# Shaping a minibinder for signal peptidase I

The target is signal peptidase I from Candidatus Levybacteria.

Target sequence: MIPLFRFKISGHSMEPTIQNGQTVLVSSIPYFFSKPKIGDVVAFKKDNKVLIKRIGKIDGKKYFVSGDNKEDSMDSRKFGWLTKKDILGKVIL

Starting binder sequence: NITDKELKKAKKKLRKEVAKKVAEVLEKGEENASEFEQALLNYVFKQLKKVAGIPKKKMKKELLKALNKGDEDGAYDILSKRLKKVFKSFNEDQ

Structure prediction before any mutation:
Amino acid sequence: MIPLFRFKISGHSMEPTIQNGQTVLVSSIPYFFSKPKIGDVVAFKKDNKVLIKRIGKIDGKKYFVSGDNKEDSMDSRKFGWLTKKDILGKVIL
Amino acid sequence: NITDKELKKAKKKLRKEVAKKVAEVLEKGEENASEFEQALLNYVFKQLKKVAGIPKKKMKKELLKALNKGDEDGAYDILSKRLKKVFKSFNEDQ
């Protein structure tokens, strides 16, 4: 469990919401109180990388994530749905 | 990008939410706590010992004394104050 960490965004997939080079604050603490919900921006682990995307759909215990920059995002459209175990935390700042 | 003011505000909000939830879980009884609530309790008491030097037994005794009088706000206040050091230490260990 990583309760709070800074993460510097590399890439353009969350533009215009989060800019390339911008630092965000990620916390696992909110997910002790509630399950991830549609609209949350989450950090998750995929192929030994940490990625930041927005939850767009939920189906049971699975989460479909996409970048806010639809034209330039490697996300669930290509690698499929996430489970809770993949999610490191919620972007809170 | 993240200002000191924004970071302080975020840490304060999280600290208050955690303190409120822990007080609620202890008031209803740990035997009634969900798997998630138990994980939160274990983490919080571990961090209070690690960072603030407060043994779990001592912390629980203080909190339960307030809760046995029906003073959930008092238990929340105690937790919120004790957790300040814990939340101040975040990011320095990341």

Every structure and every verdict on binding here is a computed prediction, not a measurement.

## Around the target's Phe32, Phe33 and Leu25

The E17R variant of the binder is predicted to engage the target more strongly than the starting sequence does. Position 17, in the binder's first helix, rests against the target's Phe33 as either glutamate or arginine. The gain may come from charge, since the face of an aromatic ring attracts a cation. This design becomes the parent sequence, the best so far and the base for further substitutions.

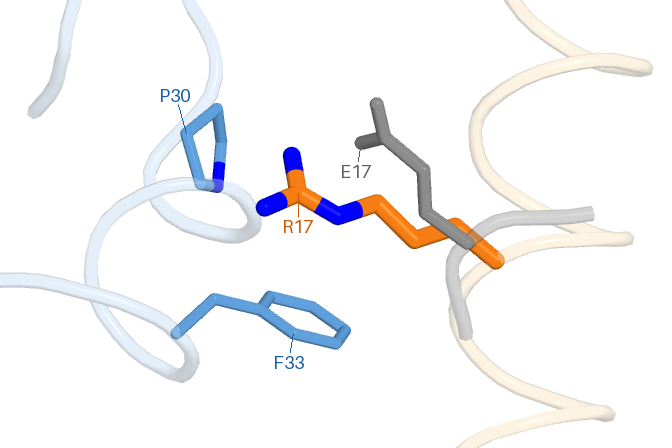
E17R beside the target's Pro30 and Phe33, with the old side chain in gray, the new one in orange and target residues in blue. The close-ups each come from a single predicted structure, whose polar contacts are dashed; a bond that most other predictions lack is treated as absent in the text.

Following A39E, the modelled complex is less stable. Ala39, in the binder's second helix, lies against the target's Phe32. Glutamate keeps that contact, but its bulk and charge probably suit the ring less well than a methyl group does.

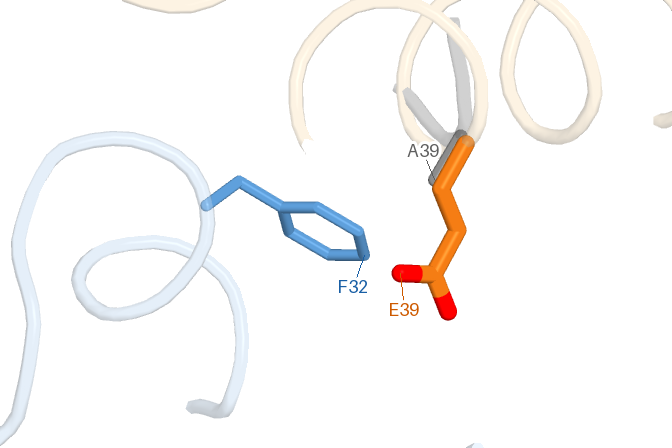
A39E next to the target's Phe32.

It seems that A10K, placed in the parent sequence, is highly unfavorable to predicted binding. Ala10 in the first helix only grazes the target's Leu25, yet with lysine there the binder cannot be placed on the target with confidence. There may be no room for a long, charged side chain.

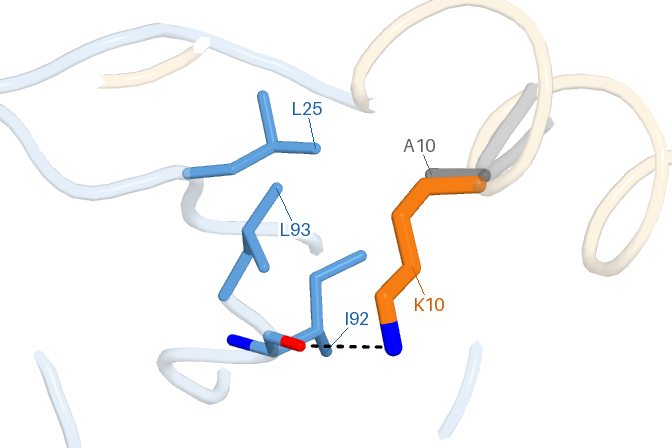
A10K with the target's Leu25, Ile92 and Leu93.

The R17K variant is expected to bind about as strongly as the parent sequence. Lysine meets the target's Phe33 as arginine does, and the binder's Leu40 also reaches that ring. The tie fits a preference for a long, positive side chain of either kind. Arg17 stays.

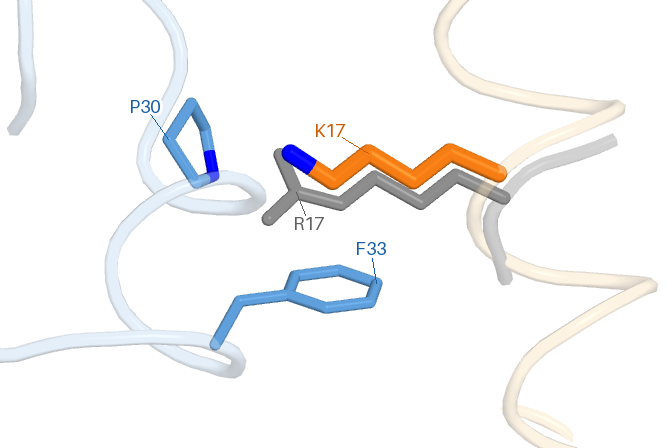
R17K near the target's Pro30 and Phe33.

## The binder's N-terminal end and second helix

With N1T, the complex is predicted to be less stable. Asn1, in the binder's opening loop, leans on the target's Gln22, whereas threonine finds no lasting partner. Its branched side chain, with the polar group close to the backbone, may lack the reach for this target strand.

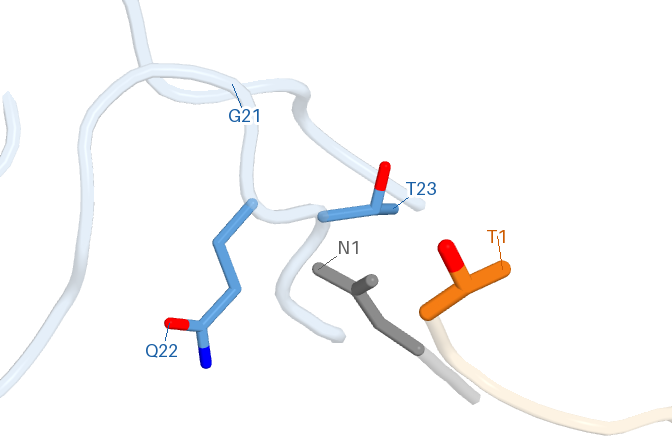
N1T alongside the target's Gly21, Gln22 and Thr23.

F36D appears to matter little for computed binding. Phe36 in the second helix only brushes the target's Tyr31, Phe32 and Lys84, and aspartate replaces those glancing contacts with a salt bridge to Lys84. The trade may be roughly even, and the parent sequence keeps Phe36.

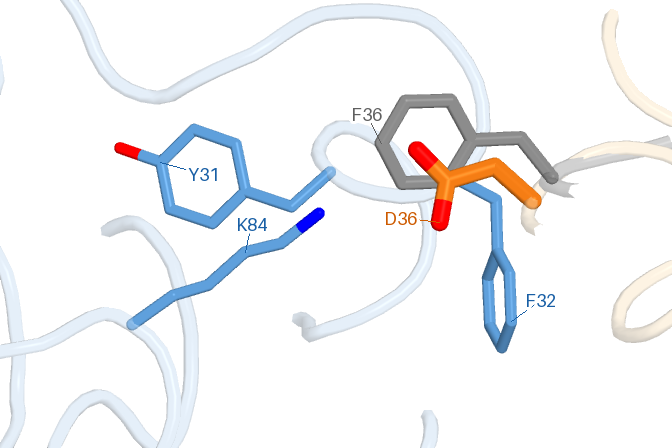
F36D among the target's Tyr31, Phe32 and Lys84.

The L40Y variant is predicted to engage the target far less strongly than the parent sequence. Leu40 in the second helix sits against the target's Phe32, and tyrosine touches both that ring and the target's Met1. The binder's Val18 also gains the target's Ile29, while its Tyr43 hydrogen-bonds to the Met1 backbone. These added contacts do not explain the loss, though fitting a rigid ring here may strain the surrounding packing.

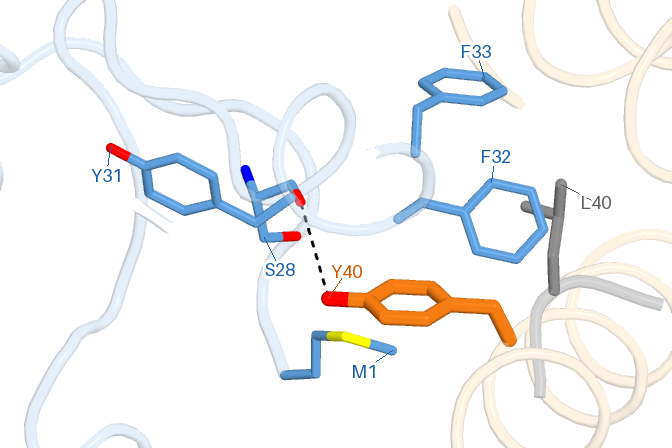
L40Y with the target's Met1, Tyr31, Phe32 and Phe33.

Following L7V, the modelled complex is more stable. Leucine and valine at this first-helix position both contact the target's Leu25, so a new partner is not the reason. Perhaps the shorter side chain fits more comfortably while keeping the contact hydrophobic. Val7 joins Arg17 in the parent sequence.

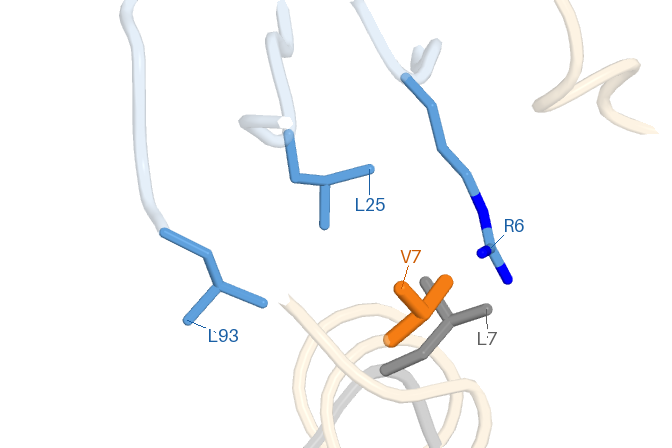
L7V beside the target's Arg6, Leu25 and Leu93.

## The target's aromatic helix and Thr23 strand

In the new parent sequence, L40W looks unfavorable to predicted binding. Where leucine touches the target's Phe32, tryptophan spans Phe32 and Phe33 and hydrogen-bonds to the Phe32 backbone. However, the binder's Phe36 loses the target's Lys35, and its Ala39 loses Phe32. Together with the tyrosine result, this suggests that an aromatic ring at position 40 disturbs more than it adds.

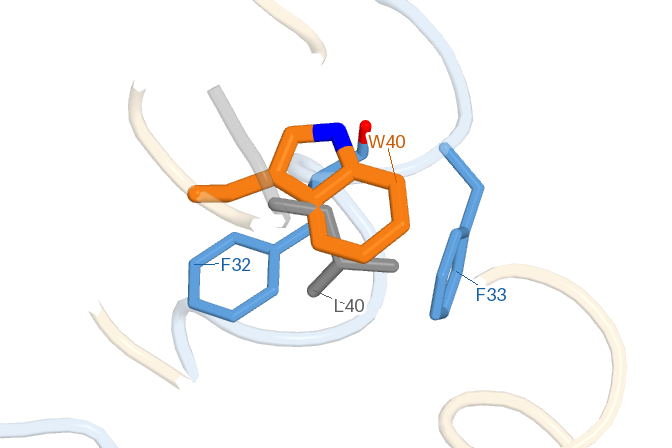
L40W against the target's Phe32 and Phe33.

The A39I variant is expected to hold the target less tightly than the parent sequence does. Isoleucine retains alanine's contact with the target's Phe32, but the binder's Tyr43 comes away from that ring. The larger side chain may crowd out its neighbor, and a new contact between the binder's Gln94 and the target's Arg6 does not compensate.

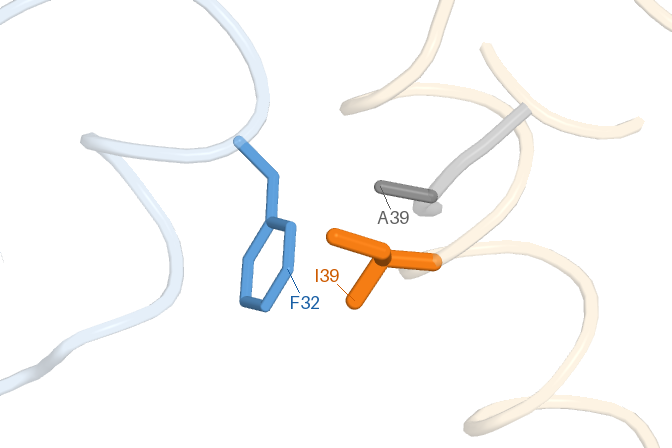
A39I next to the target's Phe32.

After R17K, now alongside Val7, the computed complex is about equally stable. Either side chain lies against the target's Phe33, which again suggests that length and positive charge matter more than the exact group at the tip. The parent sequence retains arginine.

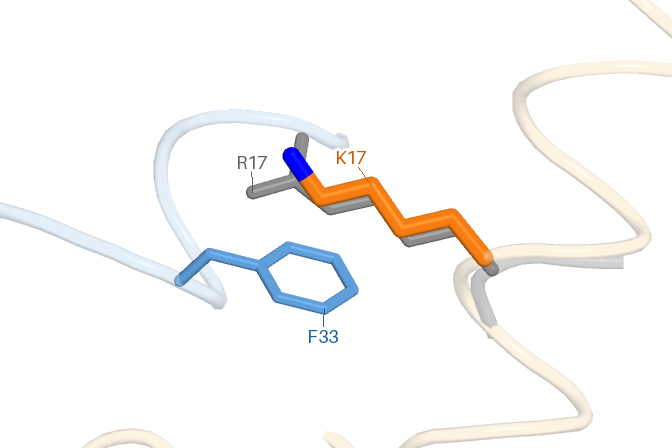
R17K beside the target's Phe33.

N1Q seems inconsequential for predicted binding. In the current parent sequence, Asn1 hydrogen-bonds to the backbone of the target's Thr23. Glutamine keeps that bond and adds others to the target's Gly21 backbone and Thr23 side chain. Extra bonds at a chain end may earn little because they compete with water and restrain a mobile residue. Asn1 stays.

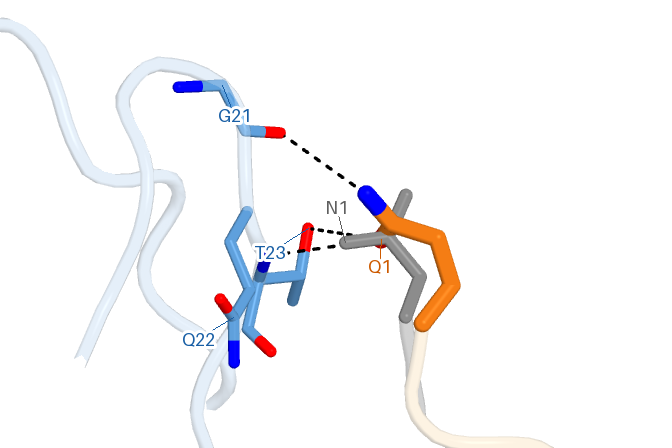
N1Q along the target's Gly21, Gln22 and Thr23.

## The hydrophobic surface from Ile29 to Phe32

The F87V variant is predicted to bind far more weakly than the parent sequence. Phe87, in the binder's fourth helix, presses against the target's Ile29, while valine makes no consistent contact with the target. Valine is hydrophobic too, but it apparently cannot span the gap that the ring fills.

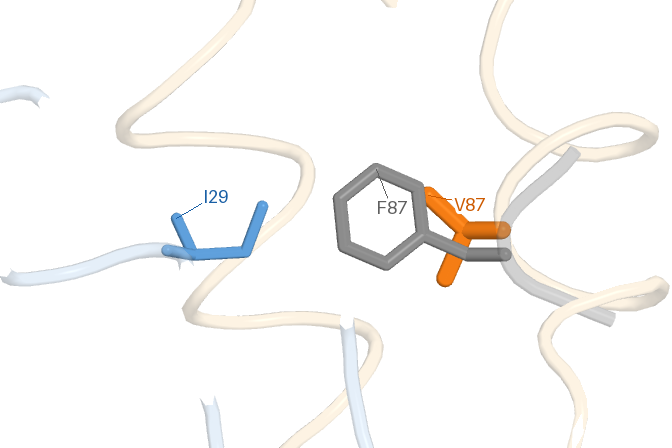
F87V near the target's Ile29.

Following L14F, the modelled complex is less stable. Leu14 in the first helix touches the target's Ile29 and Ile92, and phenylalanine extends to the target's Leu4 and Pro30 as well. Other contacts shift: the binder's Val18 moves from the target's Phe33 to Ile29, and its Leu40 and Phe87 pick up the target's Phe33 and Pro3, respectively. The binder's Glu92 also loses its backbone hydrogen bond to the target's Arg6. The ring may push the binder into a less favorable seat.

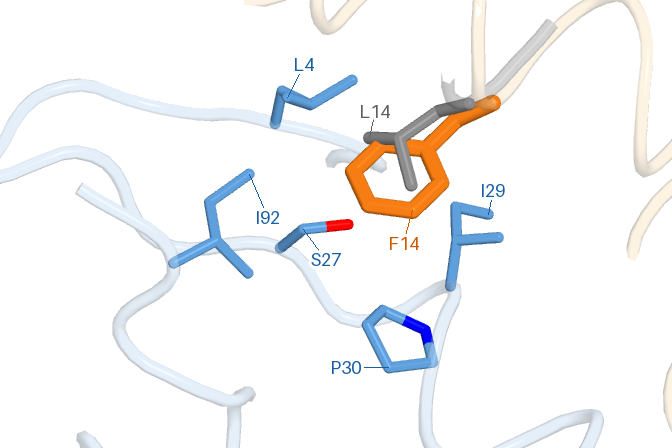
L14F amid the target's Leu4, Ile29, Pro30 and Ile92.

A39T appears unfavorable to computed binding. Threonine, like alanine, contacts the target's Phe32, but the changes seen with isoleucine recur: the binder's Tyr43 loses that ring and its Gln94 gains the target's Arg6. Charged, hydrophobic and polar replacements all trail alanine, which points to size as the likely problem.

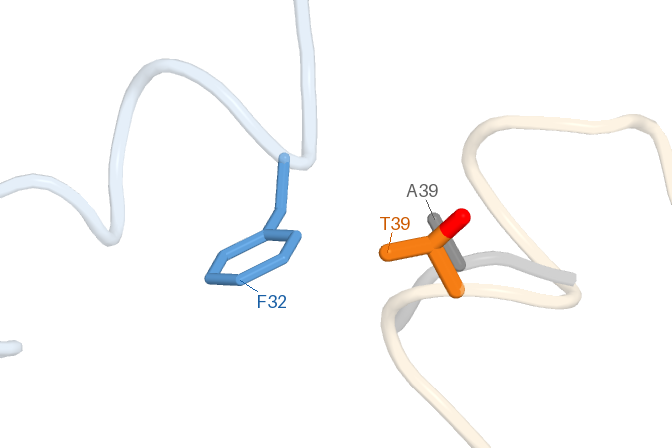
A39T next to the target's Phe32.

## The binder's C-terminal loop and first helix

The E92W variant is expected to engage the target less strongly than the parent sequence. Glu92, in the binder's C-terminal loop, holds the target's Arg6 through a salt bridge and a hydrogen bond between their backbones. Tryptophan gives up both to lie against the target's Leu4, Phe5 and Leu25, and the binder's Tyr43 gains the target's Pro3. The added hydrophobic contact apparently cannot replace the polar link to this strand.

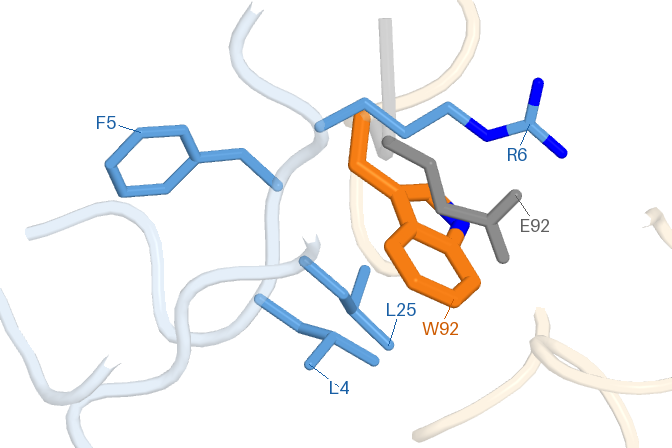
E92W with the target's Leu4, Phe5, Arg6 and Leu25.

With V7D, the complex is predicted to be far less stable. The binder's Val7 rests on the target's Leu25, whereas the aspartate design yields no reliable bound arrangement. A likely cause is the cost of stripping water from a carboxylate to set it against a nonpolar surface.

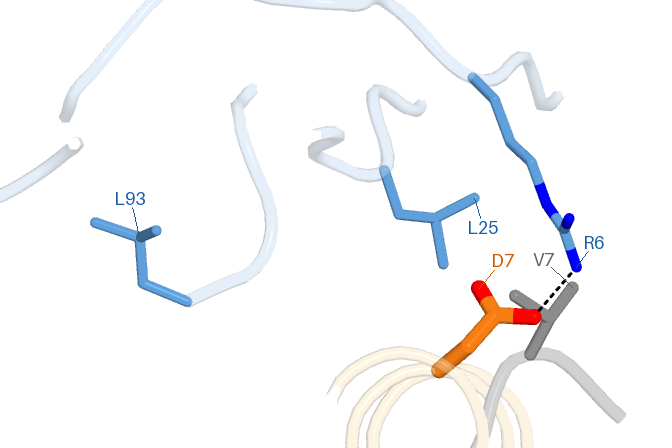
V7D beside the target's Arg6, Leu25 and Leu93.

It seems that L14V is highly unfavorable to predicted binding. Valine keeps leucine's contact with the target's Ile29 but not with its Ile92. As with phenylalanine, the binder's Val18 shifts from the target's Phe33 to Ile29, while its Leu40 and Phe87 gain the target's Phe33 and Pro3. Since larger and smaller residues both rearrange the patch, leucine probably has the best-fitting size.

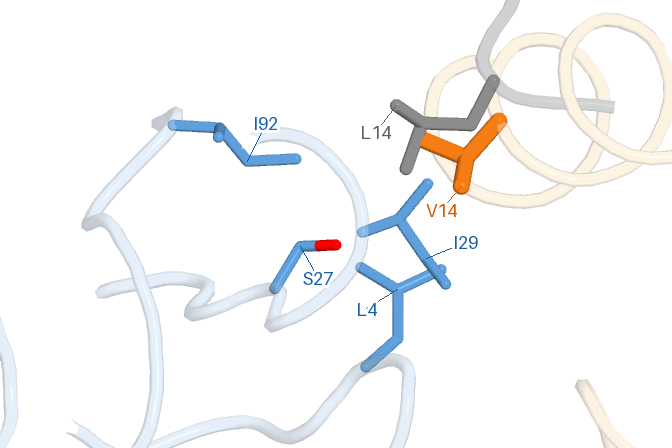
L14V with the target's Leu4, Ser27, Ile29 and Ile92.

The E92P variant is predicted to engage the target more strongly than the parent sequence. Proline loses glutamate's salt bridge but keeps the backbone hydrogen bond to the target's Arg6, and nestles against that residue and the target's Phe5. The binder's Asp93 takes over the salt bridge, its Ile2 backbone hydrogen-bonds to Arg6, and its Asn1 adds a bond to the target's Thr23. Proline's rigid ring may hold the loop in a shape that suits the strand. This substitution is kept.

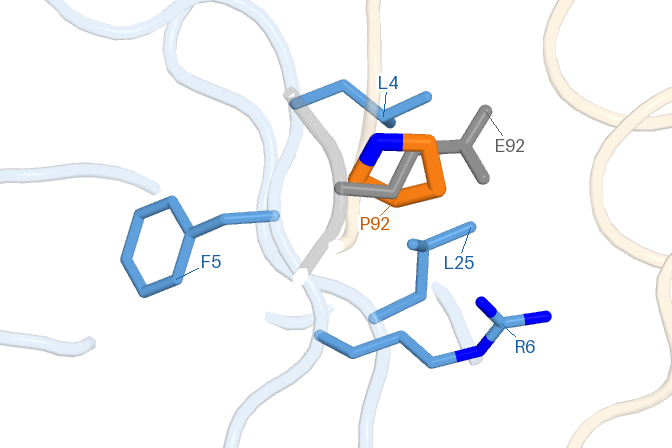
E92P with the target's Leu4, Phe5, Arg6 and Leu25.

## What this target wants from a binder

The best design overall combines E17R, L7V and E92P. It is predicted to bind far better than the starting sequence, and its interface is modelled with confidence.

Final binder sequence: NITDKEVKKAKKKLRKRVAKKVAEVLEKGEENASEFEQALLNYVFKQLKKVAGIPKKKMKKELLKALNKGDEDGAYDILSKRLKKVFKSFNPDQ

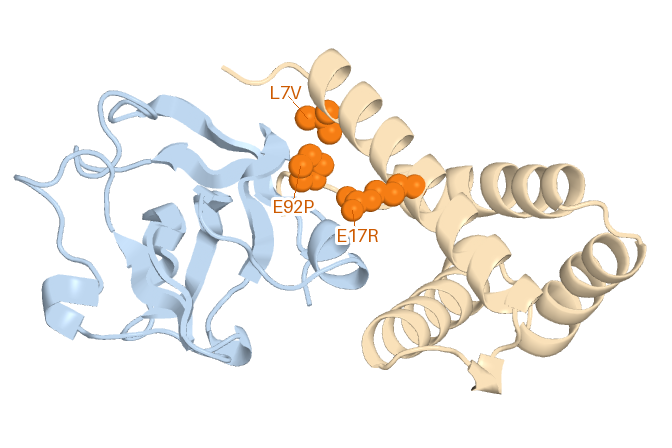
The whole final complex, with the target in pale blue, the binder in pale orange and the side chains changed by L7V, E17R and E92P as orange spheres.

The predictions favor a hydrophobic interface built from closely fitted side chains. The target's helix from Ile29 to Phe33 is best served by leucine at binder positions 14 and 40, phenylalanine at 87 and a small alanine at 39, with arginine or lysine at 17 beside Phe33. Near the target's Leu25, they favor compact nonpolar residues: valine at binder position 7 and alanine at 10.

At the binder's ends, the predictions favor hydrogen bonds to the target's strands. Asparagine or glutamine at position 1 reaches the target's Thr23, and proline at 92 preserves the backbone pairing with the target's Arg6 while the binder's Asp93 supplies the opposite charge. Binder position 36 is more forgiving, accepting phenylalanine or aspartate.

The models argue against aspartate at binder position 7, lysine at 10, threonine at 1, larger residues at 39, aromatic rings at 14, 40 or 92, and shortening 14 or 87 to valine. Several of those designs add contacts and still lose ground, so the predictions favor side chains that fit their space and leave their neighbors' contacts intact.